Fitting a nanobody to a DUF3006 domain-containing protein

A surface that mixes hydrocarbon and charge poses a double problem: a binder must cover the nonpolar groups without depriving the polar ones of water or a bonding partner. The site on this DUF3006 domain-containing protein from Bacillales was such a surface, with aliphatic and aromatic residues lying among glutamates, arginines and amides.

The target sequence was: MGVIFTDYGIEISIENGRYFLNYDEGELVPQFRTIEITFEEAEKAKLSPKDAYEVIIAFQNKELREKMKNNE

The binder, a nanobody, began as: QVQLQESGGGLVQAGGSLRLSCAASGSGSRIRGMGWYRQAPGKQRELVAAIYLFDVTDYANSVKGRFTISRDNAANTVYLQMNSLKPEDTAVYYCNVGTYNRGGGIDMYWGQGTQVTVSS

Structure prediction before any mutation:
Amino acid sequence: MGVIFTDYGIEISIENGRYFLNYDEGELVPQFRTIEITFEEAEKAKLSPKDAYEVIIAFQNKELREKMKNNE
Amino acid sequence: QVQLQESGGGLVQAGGSLRLSCAASGSGSRIRGMGWYRQAPGKQRELVAAIYLFDVTDYANSVKGRFTISRDNAANTVYLQMNSLKPEDTAVYYCNVGTYNRGGGIDMYWGQGTQVTVSS
Repeated sequence: MGVIFTDYGIEISIENGRYFLNYDEGELVPQFRTIEITFEEAEKAKLSPKDAYEVIIAFQNKELREKMKNNE
Repeated sequence: QVQLQESGGGLVQAGGSLRLSCAASGSGSRIRGMGWYRQAPGKQRELVAAIYLFDVTDYANSVKGRFTISRDNAANTVYLQMNSLKPEDTAVYYCNVGTYNRGGGIDMYWGQGTQVTVSS
């Protein structure tokens, strides 16, 4: 359990060998969220703010896709 | 809350084309995903096409190669270009948009529906 990276509005942590990313998913009002990511996604997110947002967007698109399919 | 204005439906002969539009207004939250569903009488509603962040798209197998979804983020509008229409495409088409809420979930908003009728 420990934070390994904090910059540009994200936080990456490890707990029991599992990686987590905390970010603000709100536009106008903060809405902090923690998601589970892979080691490779953690390494990518540490490279730059743009890379971090790409990791977050991939997660958000997965959620949206699941929600859209469940609307059937 | 989000209000949706759908347009572009109508009657068309098989092989023809239609372009559906769905304009979103009234939201304080940015729209994260937009899509089109259709429902024919006596059938379940099905997802036809969806567009997500970074213009990632999904299509139903029955419309791939014939329909194209696109969006204009400045106008908060999604389009469905429907080409090579078949009688089987006859349905009410519904626009749907998703936004994140304060609790971390996704709220979905529906249009009123627009009838598409494809005659032989």

Residues were numbered sequentially along each chain, not by an antibody convention. Each step changed the best binder so far, called the template. All structures and outcomes were computed, with a predicted interface rather than an experiment settling each comparison.

1. The first change was G104->W in CDR3, where glycine had only grazed the target's E25, Q31 and R33. Predicted binding was improved, and the variant became the template. Tryptophan lay against all three residues, reached the target's Y23 and F32, and hydrogen-bonded to the F32 backbone. Its broad ring probably covered surface that glycine had left bare.

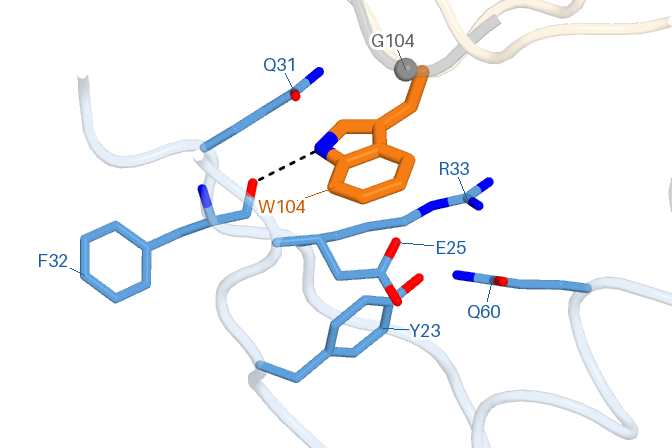
The binder's G104->W change is shown with the old residue in gray, the new side chain in orange, and target Y23, E25, Q31, F32 and R33 in blue. In every panel, a dashed line is a polar contact in that particular model; a bond that most other predictions lack is treated as absent in the text.

2. W104->V put a small, branched side chain in place of the ring spanning the target's Y23, E25 and Q31 to R33. The calculation strongly disfavored it, so W104 stayed. Valine found no lasting contact, and the binder's R32 lost its salt bridge to target E25. Hydrophobic character without reach was apparently insufficient.

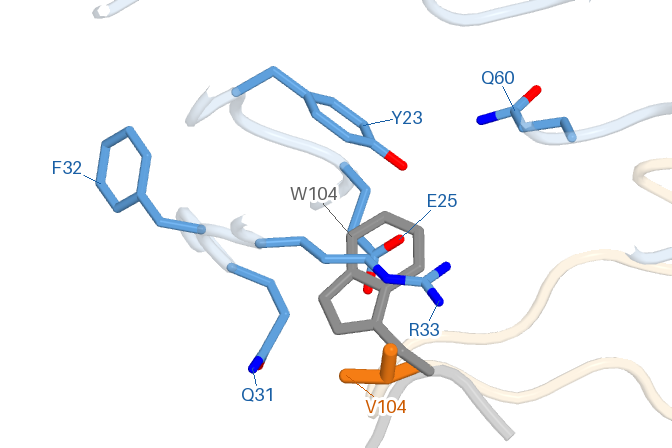
W104->V is shown beside target Y23, E25, Q31, F32 and R33.

3. Y52->F removed the hydroxyl from a CDR2 ring that rested on the target's helical residues N61, L64, R65 and M68. This was predicted to strengthen binding and was carried forward. Phenylalanine kept the same neighbors, while the binder's Y100 gained a hydrogen bond to target R33 and contact with L64. The hydroxyl may have been costly to bury without a partner.

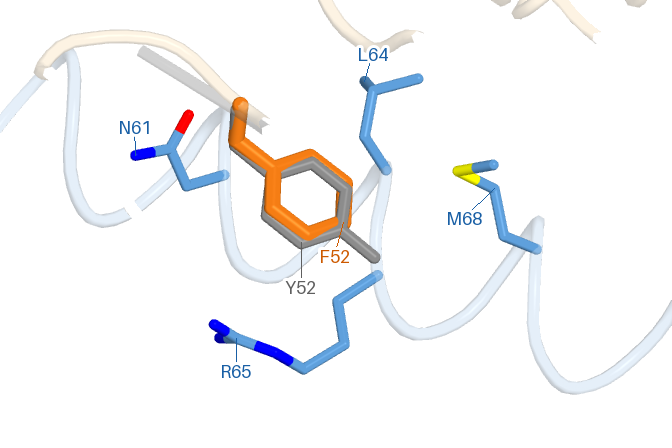
Y52->F is shown with target N61, L64, R65 and M68.

4. F52->T next replaced that ring, still seated on target N61, L64, R65 and M68, with a short polar side chain. Predicted binding was greatly reduced, and F52 was retained. The binder could no longer be placed reliably on the target, which suggested that the ring helped anchor the whole interface.

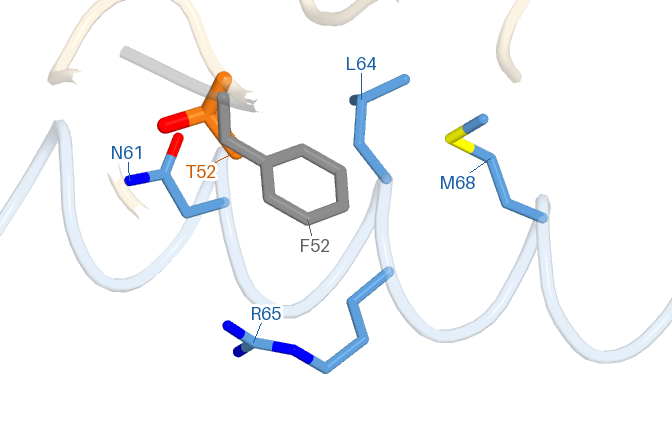
F52->T is laid onto the template's pose beside target N61, L64, R65 and M68.

5. W104->D introduced a carboxylate where tryptophan had covered the target patch around Y23, F32 and R33. The predicted effect was strongly negative, and the template stood. Aspartate touched only R33, without forming a salt bridge. A nearby opposite charge seemed no substitute for broad packing and a backbone hydrogen bond, and target E25 may also have repelled the acid.

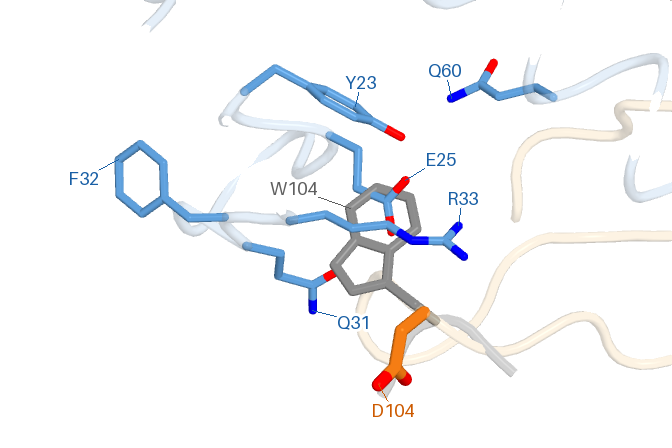
W104->D is shown with target Y23, E25, Q31, F32 and R33.

6. This step combined F54->A, N101->T and I106->Q. In CDR2, F54 had touched target Y53, E54 and I57; in CDR3, N101 had made a backbone hydrogen bond to target Q31, and I106 had lain against E63, L64 and K67. The set was predicted to impair binding severely and was discarded. Alanine scarcely reached I57, and neither T101 nor Q106 held a steady contact. Lost packing was a plausible cause, but no single change could be blamed.

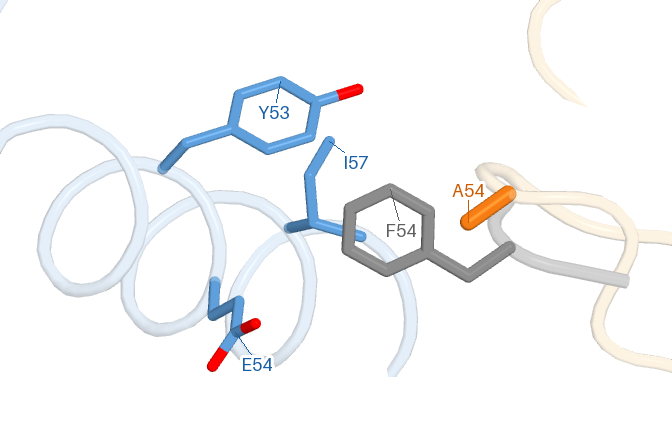
F54->A is shown with target Y53, E54 and I57.

7. I106->H altered only the side chain lying against target E63, L64 and K67. Predicted binding fell sharply, leaving the template as it was. Histidine touched L64 and made a backbone hydrogen bond to K67 but no longer packed against E63 or K67, and the binder's Y100 lost its bond to E63. A flat, polar ring probably fitted poorly among leucine and the hydrocarbon stems of charged residues.

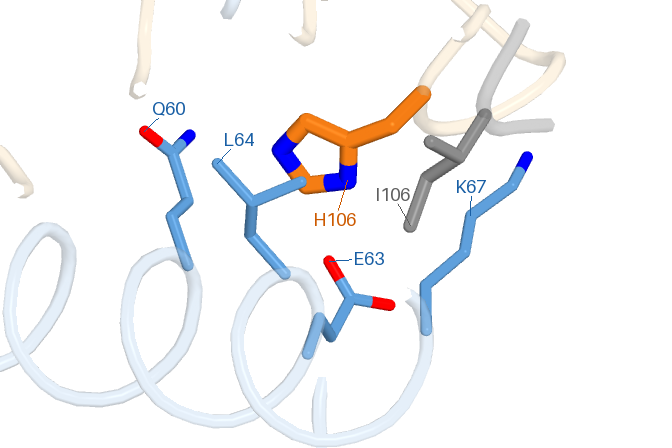
I106->H is shown among target Q60, E63, L64 and K67.

8. R32->K exchanged one positive residue for another in CDR1, where arginine had formed a salt bridge with target E25, hydrogen-bonded to Q60 and touched L64. The calculation favored lysine, which entered the template. It kept the salt bridge and the L64 contact, though not the Q60 bond in this model. Since nothing new was gained, the contacts did not explain the improvement.

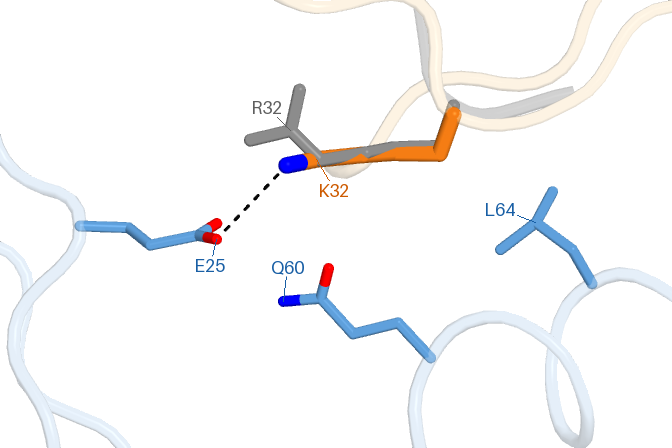
R32->K is shown with target E25, Q60 and L64.

9. F54->L substituted an aliphatic side chain for the ring touching target Y53, E54 and I57. Predicted binding was essentially unchanged, and the template kept F54. Leucine contacted only I57, implying that the ring's other contacts had contributed little.

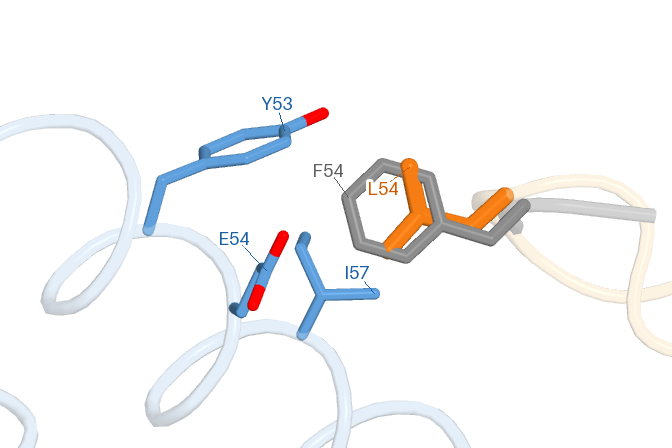
F54->L is shown beside target Y53, E54 and I57.

10. L53->P, D58->P and N101->T were made together. In CDR2, L53 had touched target I57 and made a backbone hydrogen bond to N61, and D58 had paired with target R65; N101 had its backbone bond to Q31. The combination was heavily disfavored by the calculation and was dropped. No dependable binding arrangement emerged. Proline restricts the backbone and lacks an amide hydrogen, so CDR2 may have been distorted, although the individual effects could not be separated.

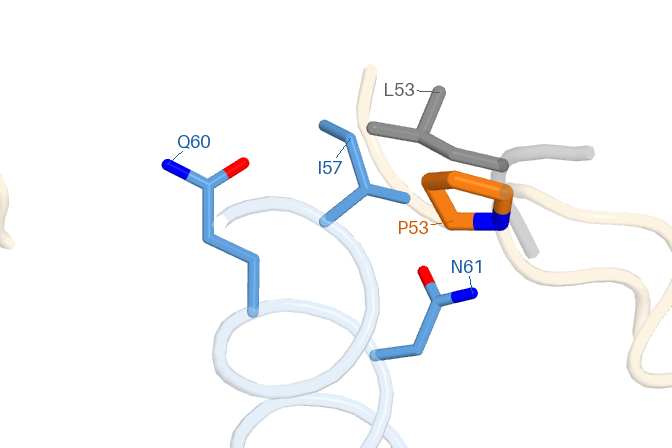
L53->P is laid onto the template's pose near target I57, Q60 and N61.

11. R30->K, F54->L and I106->L came as a set. R30 in CDR1 had lacked a steady partner, F54 had touched target Y53, E54 and I57, and I106 had met target E63, L64 and K67. The predicted effect was positive, and all three joined the template. K30 brushed target E27, L54 retained I57, and L106 kept isoleucine's neighbors, while the binder's M108 gained contact with target L64 and M68. Subtle repacking may have helped. F54->L alone had been neutral, but the source of the gain remained unresolved.

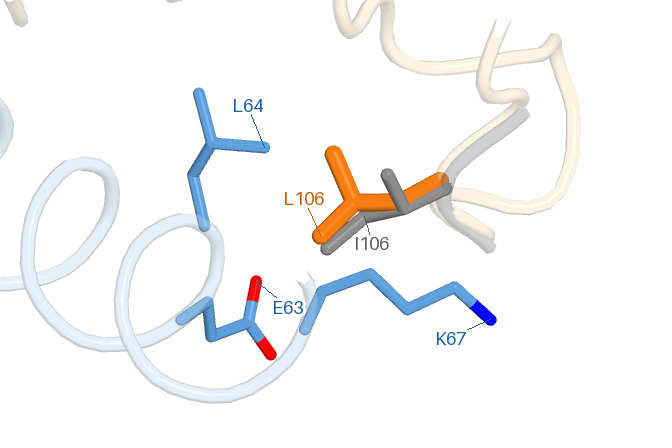
I106->L is shown with target E63, L64 and K67.

12. W104->H placed a smaller aromatic ring where tryptophan had met target Y23, E25, Q31, F32 and R33. It was predicted to weaken binding greatly and was not kept. Histidine hydrogen-bonded to E25 and touched Q31 but lost the rest of the patch, including the F32 backbone bond. Like valine and aspartate, it was probably too small to span this surface.

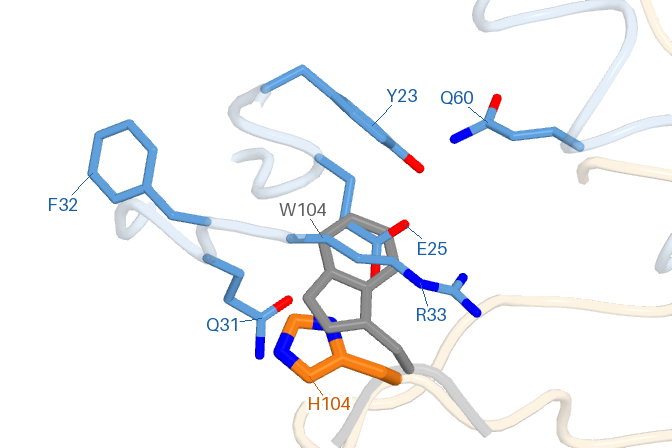
W104->H is shown beside target Y23, E25, Q31, F32 and R33.

13. F52->T was repeated on the newer template, whose ring still lay on target N61, L64, R65 and M68. Again predicted binding was far lower, and F52 stayed. The complex could not be modelled with confidence, so the intervening changes had apparently not eased the dependence on this ring.

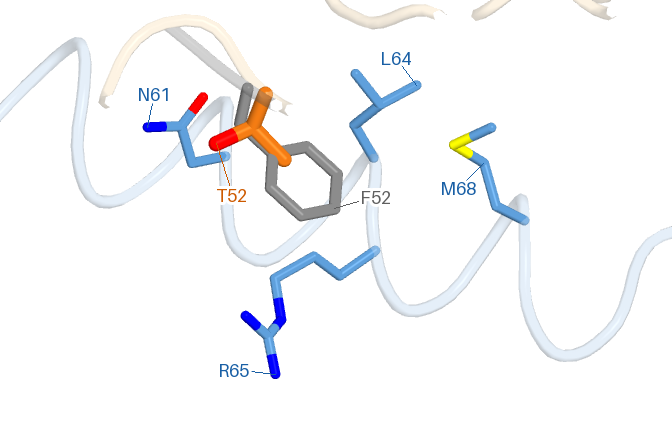
F52->T is shown with target N61, L64, R65 and M68.

14. G33->A added a methyl group in CDR1, where glycine had made only glancing contact with target L64 and M68. The predicted effect was about neutral, and glycine remained. Alanine met L64, but the binder's M108 lost contact with both target residues, so one interaction may simply have been traded for others.

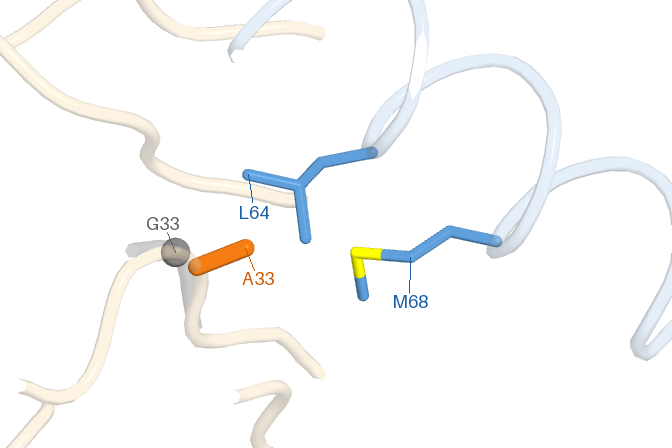
G33->A is shown next to target L64 and M68.

15. G33->M, L53->I and R102->K were applied together. G33 had skimmed target L64 and M68, L53 had engaged target I57 and N61, and R102 in CDR3 had made a backbone hydrogen bond to target Q31. Predicted binding was reduced, and none was adopted. M33 pressed against L64 and M68, and I53 extended its packing to Q60, N61 and L64. However, K102 lacked the Q31 bond, the binder's M108 left L64 and M68, and K32 lost a bond to target Q60 that the template had regained. These losses may have outweighed the added packing, though responsibility could not be assigned to one change.

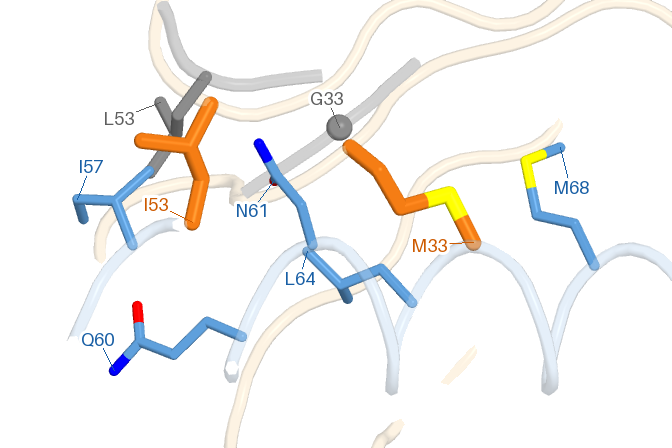
L53->I and G33->M are shown with target I57, Q60, N61, L64 and M68.

16. G33->L alone replaced the glycine lying just within reach of target L64 and M68. The calculation strongly disfavored it, and the template was kept. Leucine contacted both residues, but the binder's W104 lost target Y23 and its F32 backbone bond, and L106 lost target E63. Together with the alanine and methionine variants, this suggested room for a methyl group, with greater bulk disturbing the seating of CDR3.

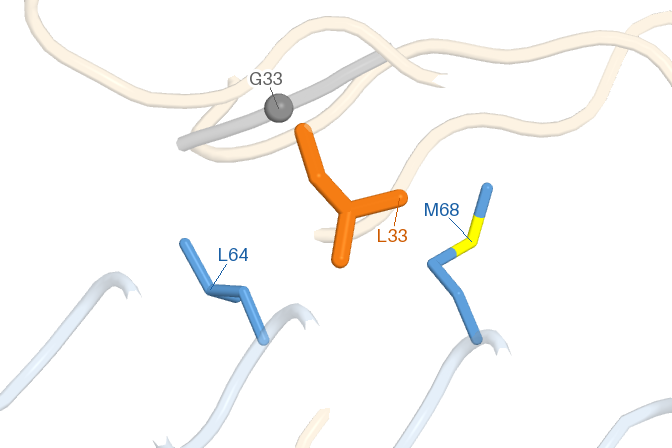
G33->L is shown next to target L64 and M68.

17. D58->N swapped an acid for an amide at the residue that had packed against target R65 and formed a salt bridge with it. This was predicted to impair binding, so D58 stayed. Asparagine hardly touched R65, and the binder's R102 lost its backbone bond to target Q31. Because the two side chains are similar in shape, the missing charge was the likely cause.

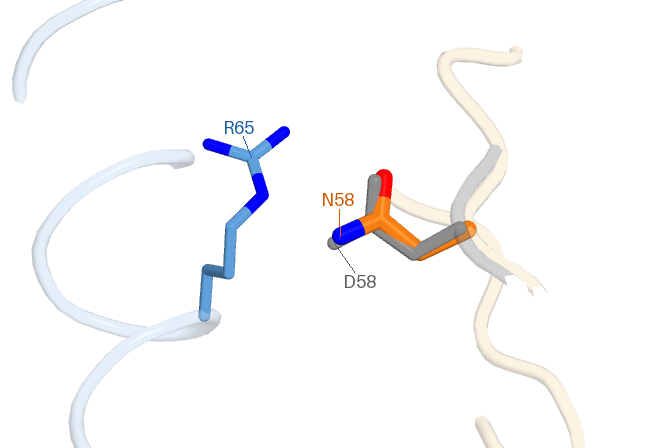
D58->N is shown with target R65.

The best design overall was the template from step 11, carrying R30->K, R32->K, Y52->F, F54->L, G104->W and I106->L. Its interface was modelled with confidence, and its predicted binding was much improved over the start.

Its sequence was: QVQLQESGGGLVQAGGSLRLSCAASGSGSKIKGMGWYRQAPGKQRELVAAIFLLDVTDYANSVKGRFTISRDNAANTVYLQMNSLKPEDTAVYYCNVGTYNRGWGLDMYWGQGTQVTVSS

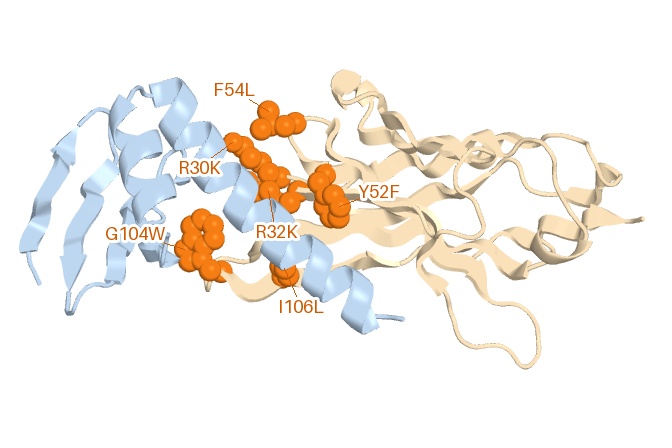
The whole final complex is shown with the target in pale blue, the binder in pale orange, and side chains that differ from the start as orange spheres.

Against this target, the predictions favored two aromatic anchors on the binder: phenylalanine at 52, on the helix around target L64 and M68, and tryptophan at 104, spanning the patch around target Y23 and F32. They also favored an aliphatic residue at 106, lysine at 32 opposite target E25, and aspartate at 58 opposite target R65. At 54, leucine or phenylalanine served to cover target I57.

In the final model, further support came from the binder's Y100 and M108 on the helix, and from backbone bonds joining L53 to target N61 and N101 and R102 to target Q31. Framework residues Y37, R45, L47 and W110, never varied, together met target M68, N71 and E72.

The predictions argued against shrinking either anchor, placing a polar side chain at 106, neutralizing 58, or going beyond glycine or alanine at 33. Prolines in CDR2 were also suspect, though they were tried only in combination.